The target is a dihydrofolate reductase family protein from a Geminicoccaceae bacterium, and the binder is a nanobody. Residues are numbered sequentially along each chain as shown.

Target: MNPRTTRFELLVVASADGFIGRRSGHNPSSWASPEEQHHFLASVDRADWSFMGRRTDEEAPREDRRRVIFSTSASGLDWCSPTRLRVDPRSTGIEAMIEAIGTRHPARNCLVLGGTRVHDWFLARALIDRVVLTIEPVRFGSGMPIVSNIGGEPDAVMRRLGFRRTDSRKLNAGGTRLETFEPAGSQRIDPDRSY

Starting nanobody: QVQLVESGGGLVQAGGSLRLSCGASGTNDGFLIAGWYRQASGKQRELVASITSYGSTNYADSVKGRFTISRDNAKNTVYLQMNSLKPEDTAVYYCKALLFEGLGLQSYWGQGTQVTVSS

Predicted complex (target, then binder):
């Protein structure tokens, strides 16, 4: 399989005012709706691999899941179990990560999970093919943003990043919404140029 | 040390053209959003144009149809092509970028380049 055939989906839950948590470590299981949690678990079950930060892995350790974990303490491609690869994103590119995990399990459809710094890494490299965003009807006022240095309501953040909304639906009577976004399509970065 | 370096400013007659360049040094990790701002004497700094890592662009109404922002990913460089220049385009033009450095996205400004449009 050609490494560039891997699709990345950013899976994120945010408050109505654009925060993915009140602070680092504010796990969505403590504040997100049951419908969001059900959708999240189903998405993880469907995915080949999930990419996440060290804190996200440590807060919900799952040795039975296929994970790529961004950590500055990793040395090269550091397999800490048959299904858990630690990697320092400062020195390892996405192609090398995909090649490595592909030796253990296909890497066709992958999730990008939290946190903010992992979102930053993927978005700055234009690697996200689709965003699945759950918006909970709560306001935090402050906290961890969807992406560093860009604030505001989730739809506005996505549009500023160059995405267009392709679907929006309610998940419950309480006002939880599930929205999907894709790159707007115009001026896409030349696929022959590496990141 | 990440730095943004602008070039291409200068003096030009009304109706003329200039091309500004903004190169990022000290990193190859890419940028999320980059753009050009300008500040005329006695006025607030305003967004002129921006471009995302996905190639999506945004322009101030005052420059639509005359200015074009673009990027060259291989060179990690952002350009502003300014056509049909008017005296009211006279300003210091600043590059701003959200650049990935290490594990974080950081905001940087260039030092500015003067554009002067004579009538």
């Amino acid at each position: 399989m050609n490494p560039r055939t891997t699709r990345f989906e950013l899976l994120v839950v945010a408050s109505a005012d654009g925060f993915i948590g009140r602070r680092s470590g504010h796990n969505p299981s403590s504040w997100a709706s049951p419908e969001e949690q059900h959708h999240f678990l189903a998405s993880v079950d469907r995915a080949d691999w999930s990419f996440m930060g060290r804190r996200t892995d440590e807060e919900a350790p799952r040795e039975d899941r296929r994970r790529v974990i961004f950590s500055t303490s990793a040395s090269g491609l550091d397999w800490c179990s048959p299904t858990r690869l630690r990697v320092d994103p400062r020195s390892t590119g996405i192609e090398a990560m995909i090649e490595a995990i592909g030796t253990r399990h296909p890497a066709r459809n992958c999730l990008v999970l939290g946190g903010t710094r992992v979102h930053d890494w993927f978005l700055a490299r234009a690697l996200i093919d689709r965003v699945v965003l759950t918006i909970e009807p709560v306001r935090f006022g402050s906290g961890m943003p969807i992406v560093s240095n860009i604030g505001g309501e989730p739809d506005a953040v996505m549009r500023r990043l160059g995405f267009r909304r392709t679907d929006s639906r309610k998940l419950n009577a309480g006002g939880t919404r599930l929205e999907t976004f894709e790159p707007a399509g115009s001026q896409r970065i030349d696929p022959d140029r590496s990141y | 040390q990440v730095q943004l370096v602008e070039s291409g400013g200068g003096l030009v007659q009304a109706g003329g053209s200039l091309r500004l360049s903004c190169g990022a040094s000290g990193t190859n990790d890419g940028f999320l959003i980059a753009g050009w701002y300008r500040q005329a004497s006695g006025k607030q700094r305003e967004l002129v144009a921006s471009i995302t890592s996905y190639g999506s662009t945004n322009y101030a109404d005052s420059v639509k149809g005359r200015f074009t922002i673009s990027r060259d990913n291989a060179k990690n460089t952002v350009y502003l092509q300014m056509n049909s220049l008017k005296p009211e385009d006279t300003a210091v033009y600043y590059c701003k970028a959200l650049l990935f450095e290490g594990l974080g996205l950081q905001s940087y400004w260039g030092q500015g380049t003067q554009v002067t449009v004579s009538s």

Nothing here has been measured in a lab: the structures are computed, and each mutation's effect is called from how a structure prediction model scores the interface.

The first mutant changes leucine 32 to glycine, in the binder's CDR1. It is predicted to be very harmful, so the starting design remains the template. Leu32 nestles against the target's Leu123, Ile150 and Leu161, a greasy patch. With glycine there, the model no longer places this position with any confidence. The likely reason is simple: glycine has no side chain to fill the space between those hydrophobic residues.

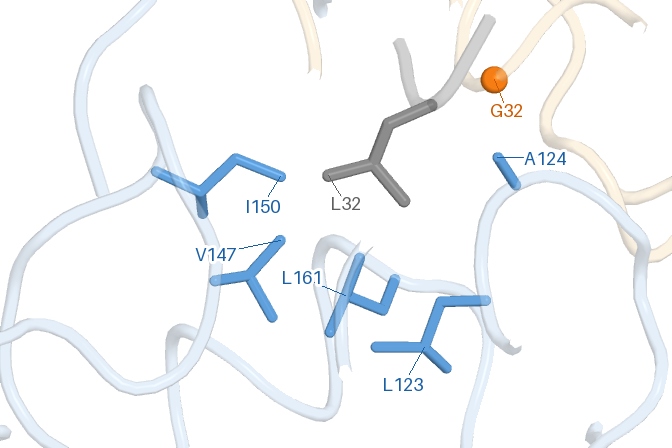
Leucine 32 to glycine, with the old side chain in gray, the new residue in orange and the target's Leu123, Ile150 and Leu161 among the residues in blue. Each close-up shows one of several predicted models, with close polar atoms joined by dashes; only those that persist from model to model count as bonds in the text.

Next comes phenylalanine 100 to leucine, in CDR3. Predicted affinity increases, and this mutant becomes the template. Phe100 sits against the target's Asp120, Trp121 and Ala124; Leu100 keeps the last two and exchanges Asp120 for Arg125. The whole pose shifts a little, and the neighboring Leu103 now reaches the target's Phe70, Arg117 and Trp121, while giving up Thr72 and Arg90. A smaller, non-aromatic side chain may simply let this loop settle better.

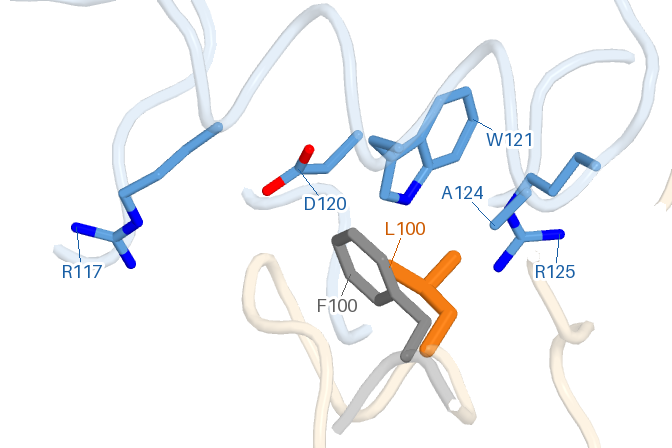
Phenylalanine 100 to leucine, near the target's Asp120, Trp121, Ala124 and Arg125.

Glycine 30 to isoleucine, in CDR1, is a mutation from almost no side chain to a bulky hydrophobic one. On its own it ranks lower than the template, which is kept. Gly30 only grazes the target's Ala124, whereas Ile30 lies firmly against Ala124 and Arg125. The gain has a price elsewhere: the binder's Leu32 and Ile33 both lose their contact with the target's Ile150, and Leu100 loses Arg125. Perhaps the added bulk disturbs as much as it contributes.

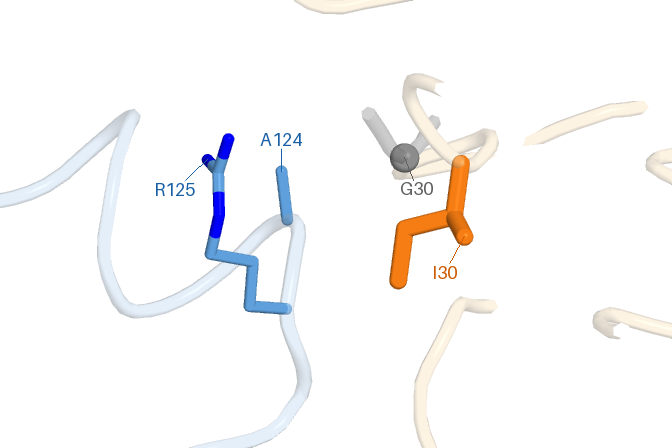
Glycine 30 to isoleucine, beside the target's Ala124 and Arg125.

Another mutant pairs isoleucine 33 to serine, in CDR1, with leucine 105 to glycine, in CDR3. The pair is predicted to be very harmful and is dropped. In the template, Ile33 touches the target's Ile150, and Leu105 rests on Asp120 and Ser148. After the change, neither position is placed confidently. Both mutations remove hydrophobic bulk, which probably explains the fall, though the pair can't show which loss matters more.

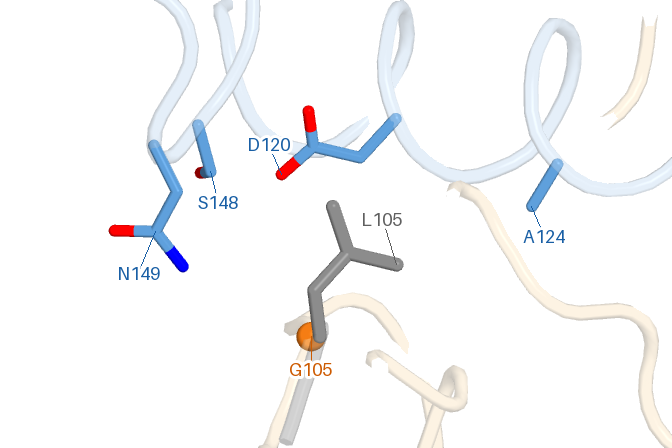
Leucine 105 to glycine, near the target's Asp120, Ser148 and Asn149.

Glycine 30 to isoleucine returns, this time together with glycine 104 to aspartate in CDR3. This mutant ranks higher and becomes the template. Ile30 again covers the target's Ala124 and Arg125, and Asp104 comes near Arg117, where Gly104 has no steady contact. The binder's Asp29 loses its salt bridge with Arg125, but Leu100 regains Asp120. Since isoleucine 30 alone is predicted to be harmful, aspartate 104 appears to make the difference, at least in its company. A negative charge near the positive Arg117 is a plausible reason.

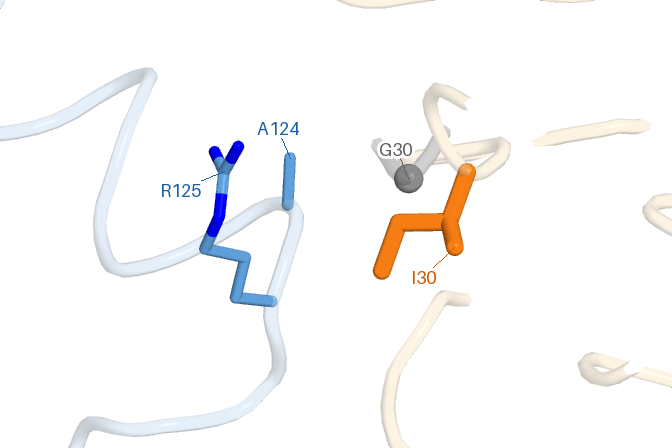
Glycine 30 to isoleucine, now made alongside aspartate 104, against the target's Ala124 and Arg125.

Three mutations arrive together: aspartate 29 to leucine and phenylalanine 31 to isoleucine in CDR1, and serine 56 to valine in CDR2. The trio is predicted to be helpful and is carried forward as the template. Position 29 has no steady target contact before or after, and position 31 grazes Ala124 either way. The visible change is at position 56, where serine merely brushes the target's Gly162 but valine settles against Gly162 and Ala184. That extra hydrophobic contact may contribute, but the three effects cannot be separated.

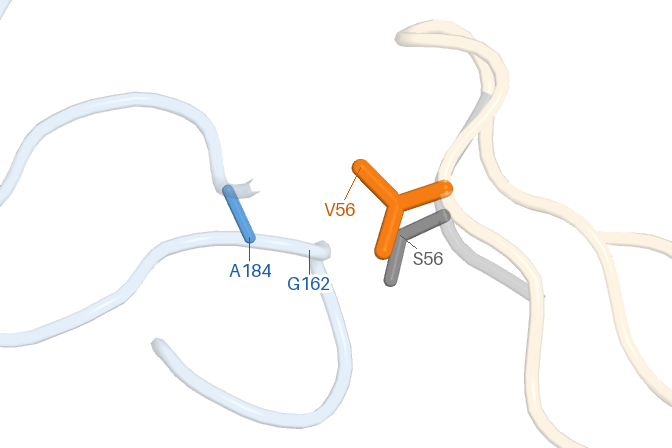
Serine 56 to valine, facing the target's Gly162 and Ala184.

Tyrosine 54 to threonine, in CDR2, is a single mutation, and predicted affinity decreases, so the template stands. Tyr54 lies across the target's Ala126, Ile128, Phe163 and Pro183, and its side chain hydrogen-bonds to the backbone of Ile128. Thr54 has only glancing contacts with Ala126, Leu161, Gly162 and Ile189. Threonine is probably too small to cover this surface.

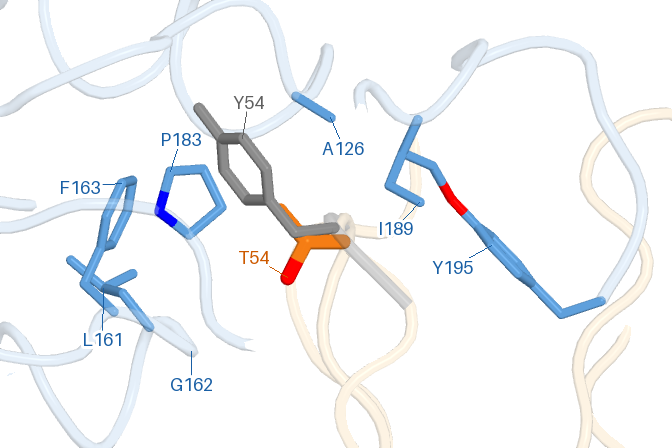
Tyrosine 54 to threonine, among the target's Ala126, Phe163, Pro183 and Ile189.

Would a larger aromatic do better there? One mutant combines tyrosine 54 to tryptophan with threonine 52 to methionine, also in CDR2. It ranks far lower than the template and is set aside. Met52 still rests on the target's Leu161, as Thr52 does. Trp54 keeps Ala126 and Phe163 and adds Leu161, Gly162 and Ile189, but gives up Ile128, Pro183 and the hydrogen bond. Tryptophan's greater size may suit this spot poorly, although methionine 52 could share the blame.

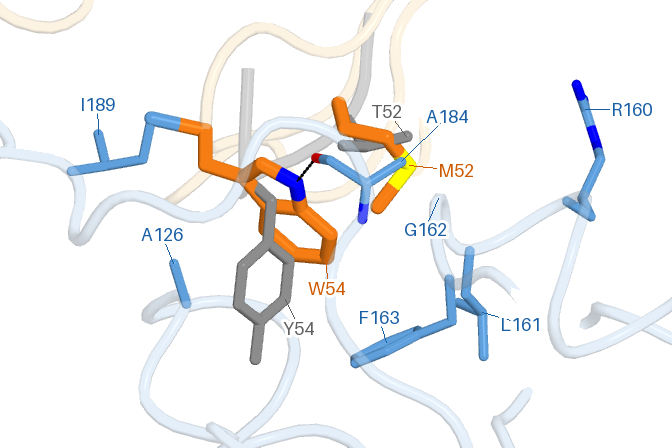
Tyrosine 54 to tryptophan and threonine 52 to methionine, near the target's Ala126, Leu161, Phe163 and Ile189.

The next trio is isoleucine 30 to leucine in CDR1, serine 53 to threonine in CDR2 and serine 107 to threonine in CDR3. Together they are predicted to be harmful, and the template is unchanged. Leu30 holds on to the target's Ala124 and Arg125 and adds Pro191. Thr53 still touches Ala124 but loses the hydrogen bond that Ser53's side chain makes to the backbone of Leu123. Position 107 only skims Asn149 in both versions. The lost hydrogen bond is one possible cause, but no single mutation can be held responsible.

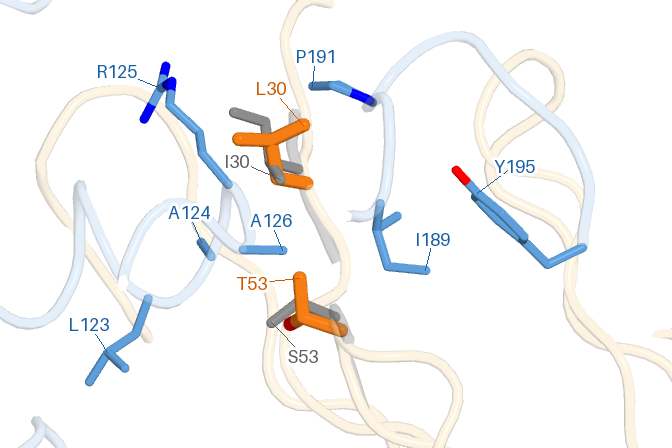
Serine 53 to threonine and isoleucine 30 to leucine, around the target's Leu123, Ala124, Arg125 and Pro191.

Leucine 32 to isoleucine, in CDR1, is joined by glycine 102 to leucine, in CDR3. The double mutant ranks lower, and the template is retained. Leu32 touches the target's Leu123 and Ala124; Ile32 keeps only Ala124. Leu102 gains Arg90, yet the binder's Leu100 and Leu103 both lose Trp121. Isoleucine is as hydrophobic as leucine but differently branched, so shape may matter at position 32, with the caveat that leucine 102 changes the loop nearby.

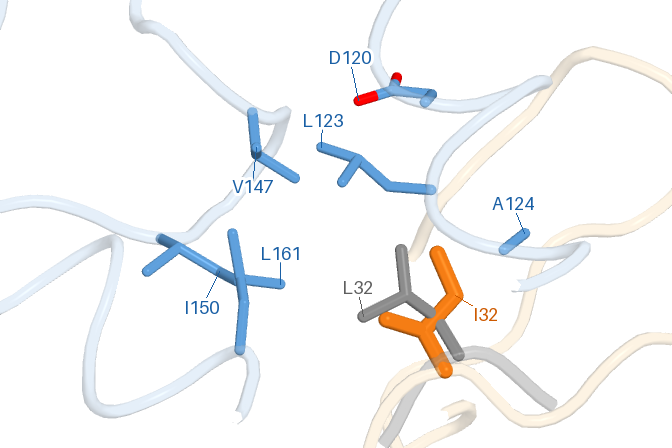
Leucine 32 to isoleucine, beside the target's Leu123 and Ala124.

Another pair sets serine 53 to isoleucine, in CDR2, and leucine 103 to arginine, in CDR3. It is predicted to be very harmful, leaving the template in place. Ser53 hydrogen-bonds to the backbone of the target's Leu123 and touches Ala124, while Leu103 sits against Pro89, Arg117 and Trp121. Neither replacement is placed confidently. Putting a positive arginine where leucine meets the target's Arg117 invites repulsion, a likely contributor alongside whatever isoleucine 53 does.

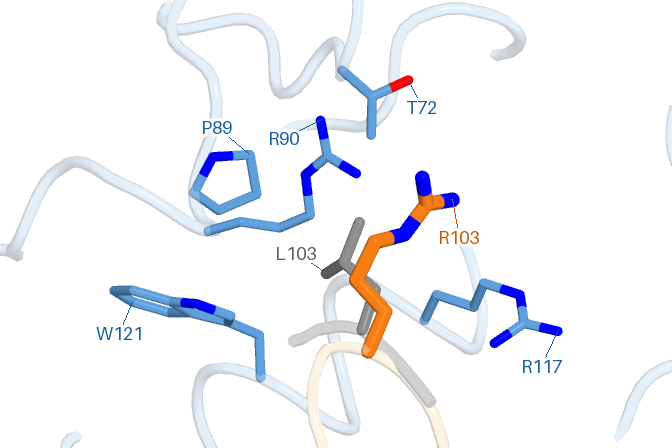
Leucine 103 to arginine, near the target's Pro89, Arg117 and Trp121.

Isoleucine 30 to valine, valine 56 to leucine and leucine 105 to serine touch all three CDRs at once. Predicted affinity decreases, and the template holds. Val30 keeps the target's Ala124 and Arg125, while Leu56 keeps Gly162 but loses Ala184. Ser105 forms a hydrogen bond with Ser148, but loses the packing against Asp120 and Ser148 and the backbone hydrogen bond to Asn149. Trading a hydrophobic side chain for a small polar one at 105 is a reasonable suspect, but not an isolated one.

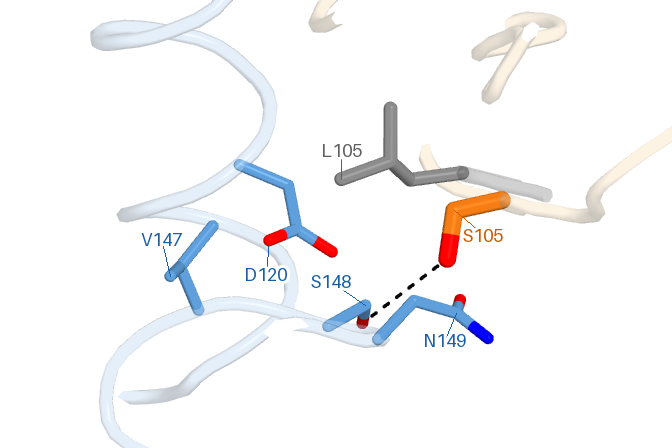
Leucine 105 to serine, near the target's Asp120, Ser148 and Asn149.

Position 105 changes again, leucine to isoleucine, with isoleucine 31 to lysine in CDR1. This double mutant ranks far lower and is not kept. Yet Ile105 retains the target's Asp120 and Ser148 and the backbone hydrogen bond to Asn149, and even packs against Asn149. Lys31 grazes Ala124, just as Ile31 does. The contacts do not explain the size of the drop.

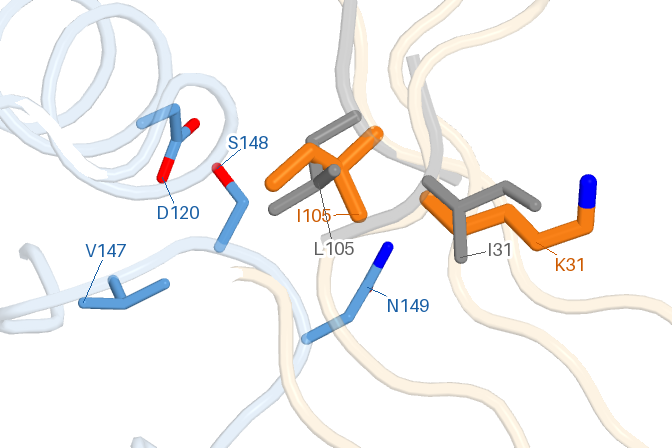
Leucine 105 to isoleucine and isoleucine 31 to lysine, with the target's Asp120, Ser148 and Asn149.

Leucine 29 to methionine, in CDR1, is predicted to be harmless: it ranks about level with the template, which is kept. Neither side chain has a steady contact with the target. Swapping one hydrophobic residue for another here appears to matter little.

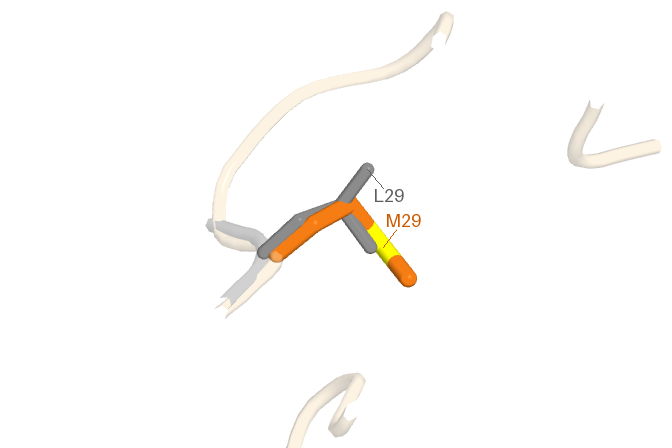
Leucine 29 to methionine, with no target residue close enough to be drawn.

Isoleucine 30 to glycine and valine 56 to serine bring back the starting residues at both positions. The double mutant is predicted to be harmful, so the template keeps its isoleucine and valine. Gly30 only skims the target's Ala124, losing the packing on Arg125, and Ser56 just brushes Gly162, losing Ala184. Less hydrophobic contact at the two sites probably accounts for the decline, in shares that remain unknown.

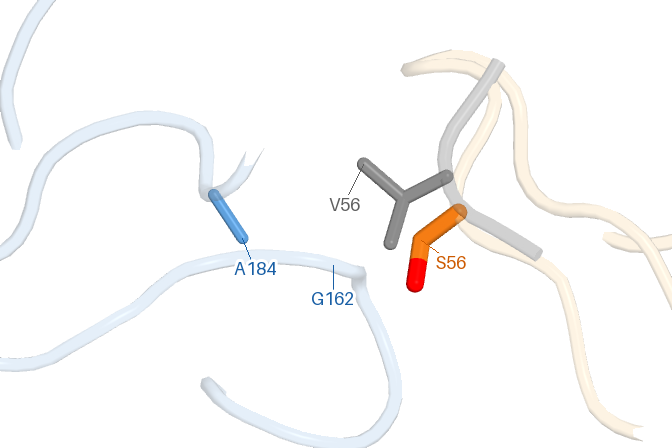
Valine 56 to serine, facing the target's Gly162 and Ala184.

Tyrosine 54 to phenylalanine, in CDR2, is combined with leucine 103 to lysine, in CDR3. Predicted affinity decreases sharply, and the template is not replaced. Phe54 keeps every packing contact of Tyr54 and adds the target's Leu123, but the hydrogen bond to the backbone of Ile128 is gone. Lys103 touches Thr72 and Arg117, bringing its positive charge close to another. That likely repulsion and the lost hydrogen bond are both candidates.

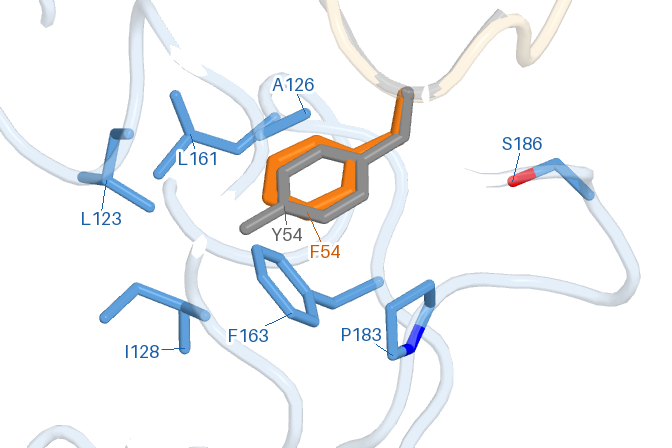
Tyrosine 54 to phenylalanine, among the target's Leu123, Ala126, Ile128, Phe163 and Pro183.

The best design overall is therefore the mutant that added leucine 29, isoleucine 31 and valine 56 to a template already carrying leucine 100, isoleucine 30 and aspartate 104. It ranks far higher than the starting nanobody, and its interface is predicted with confidence.

Final nanobody: QVQLVESGGGLVQAGGSLRLSCGASGTNLIILIAGWYRQASGKQRELVASITSYGVTNYADSVKGRFTISRDNAKNTVYLQMNSLKPEDTAVYYCKALLLEGLDLQSYWGQGTQVTVSS

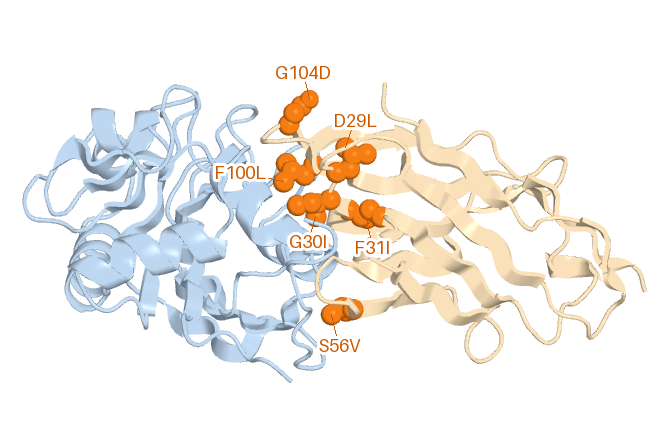
The whole final complex, with the target in pale blue, the binder in pale orange and the side chains that differ from the start as orange spheres.

What the predictions favor is a largely hydrophobic binder surface with a few well-placed polar groups. Leucine is the best residue tried at 32, where glycine alone is very harmful, and at 100, where it beats phenylalanine. Position 105 also favors leucine: glycine, serine and isoleucine all rank lower there, though always with other mutations. Position 54 wants tyrosine, which offers both an aromatic surface and a hydrogen bond. Threonine fails there by itself; tryptophan and phenylalanine fail in company.

Serine 53, with its hydrogen bond to the backbone of the target's Leu123, is worth keeping, since neither threonine nor isoleucine improves on it in the combinations tried. Valine 56 looks suitable against Gly162 and Ala184, but its own share is never isolated. Isoleucine 30 depends on context: it is harmful alone and part of a gain once aspartate 104 is present.

Charge deserves care around the target's Arg117. An aspartate at 104 seems welcome, whereas arginine or lysine at 103, where leucine fits, appears in two of the sharpest drops. Beyond that, avoid hollowing out the hydrophobic contacts with glycine or small polar residues, and don't assume that more contacts mean a better design: tryptophan 54 and isoleucine 105 both gain some, and their mutants still rank far lower.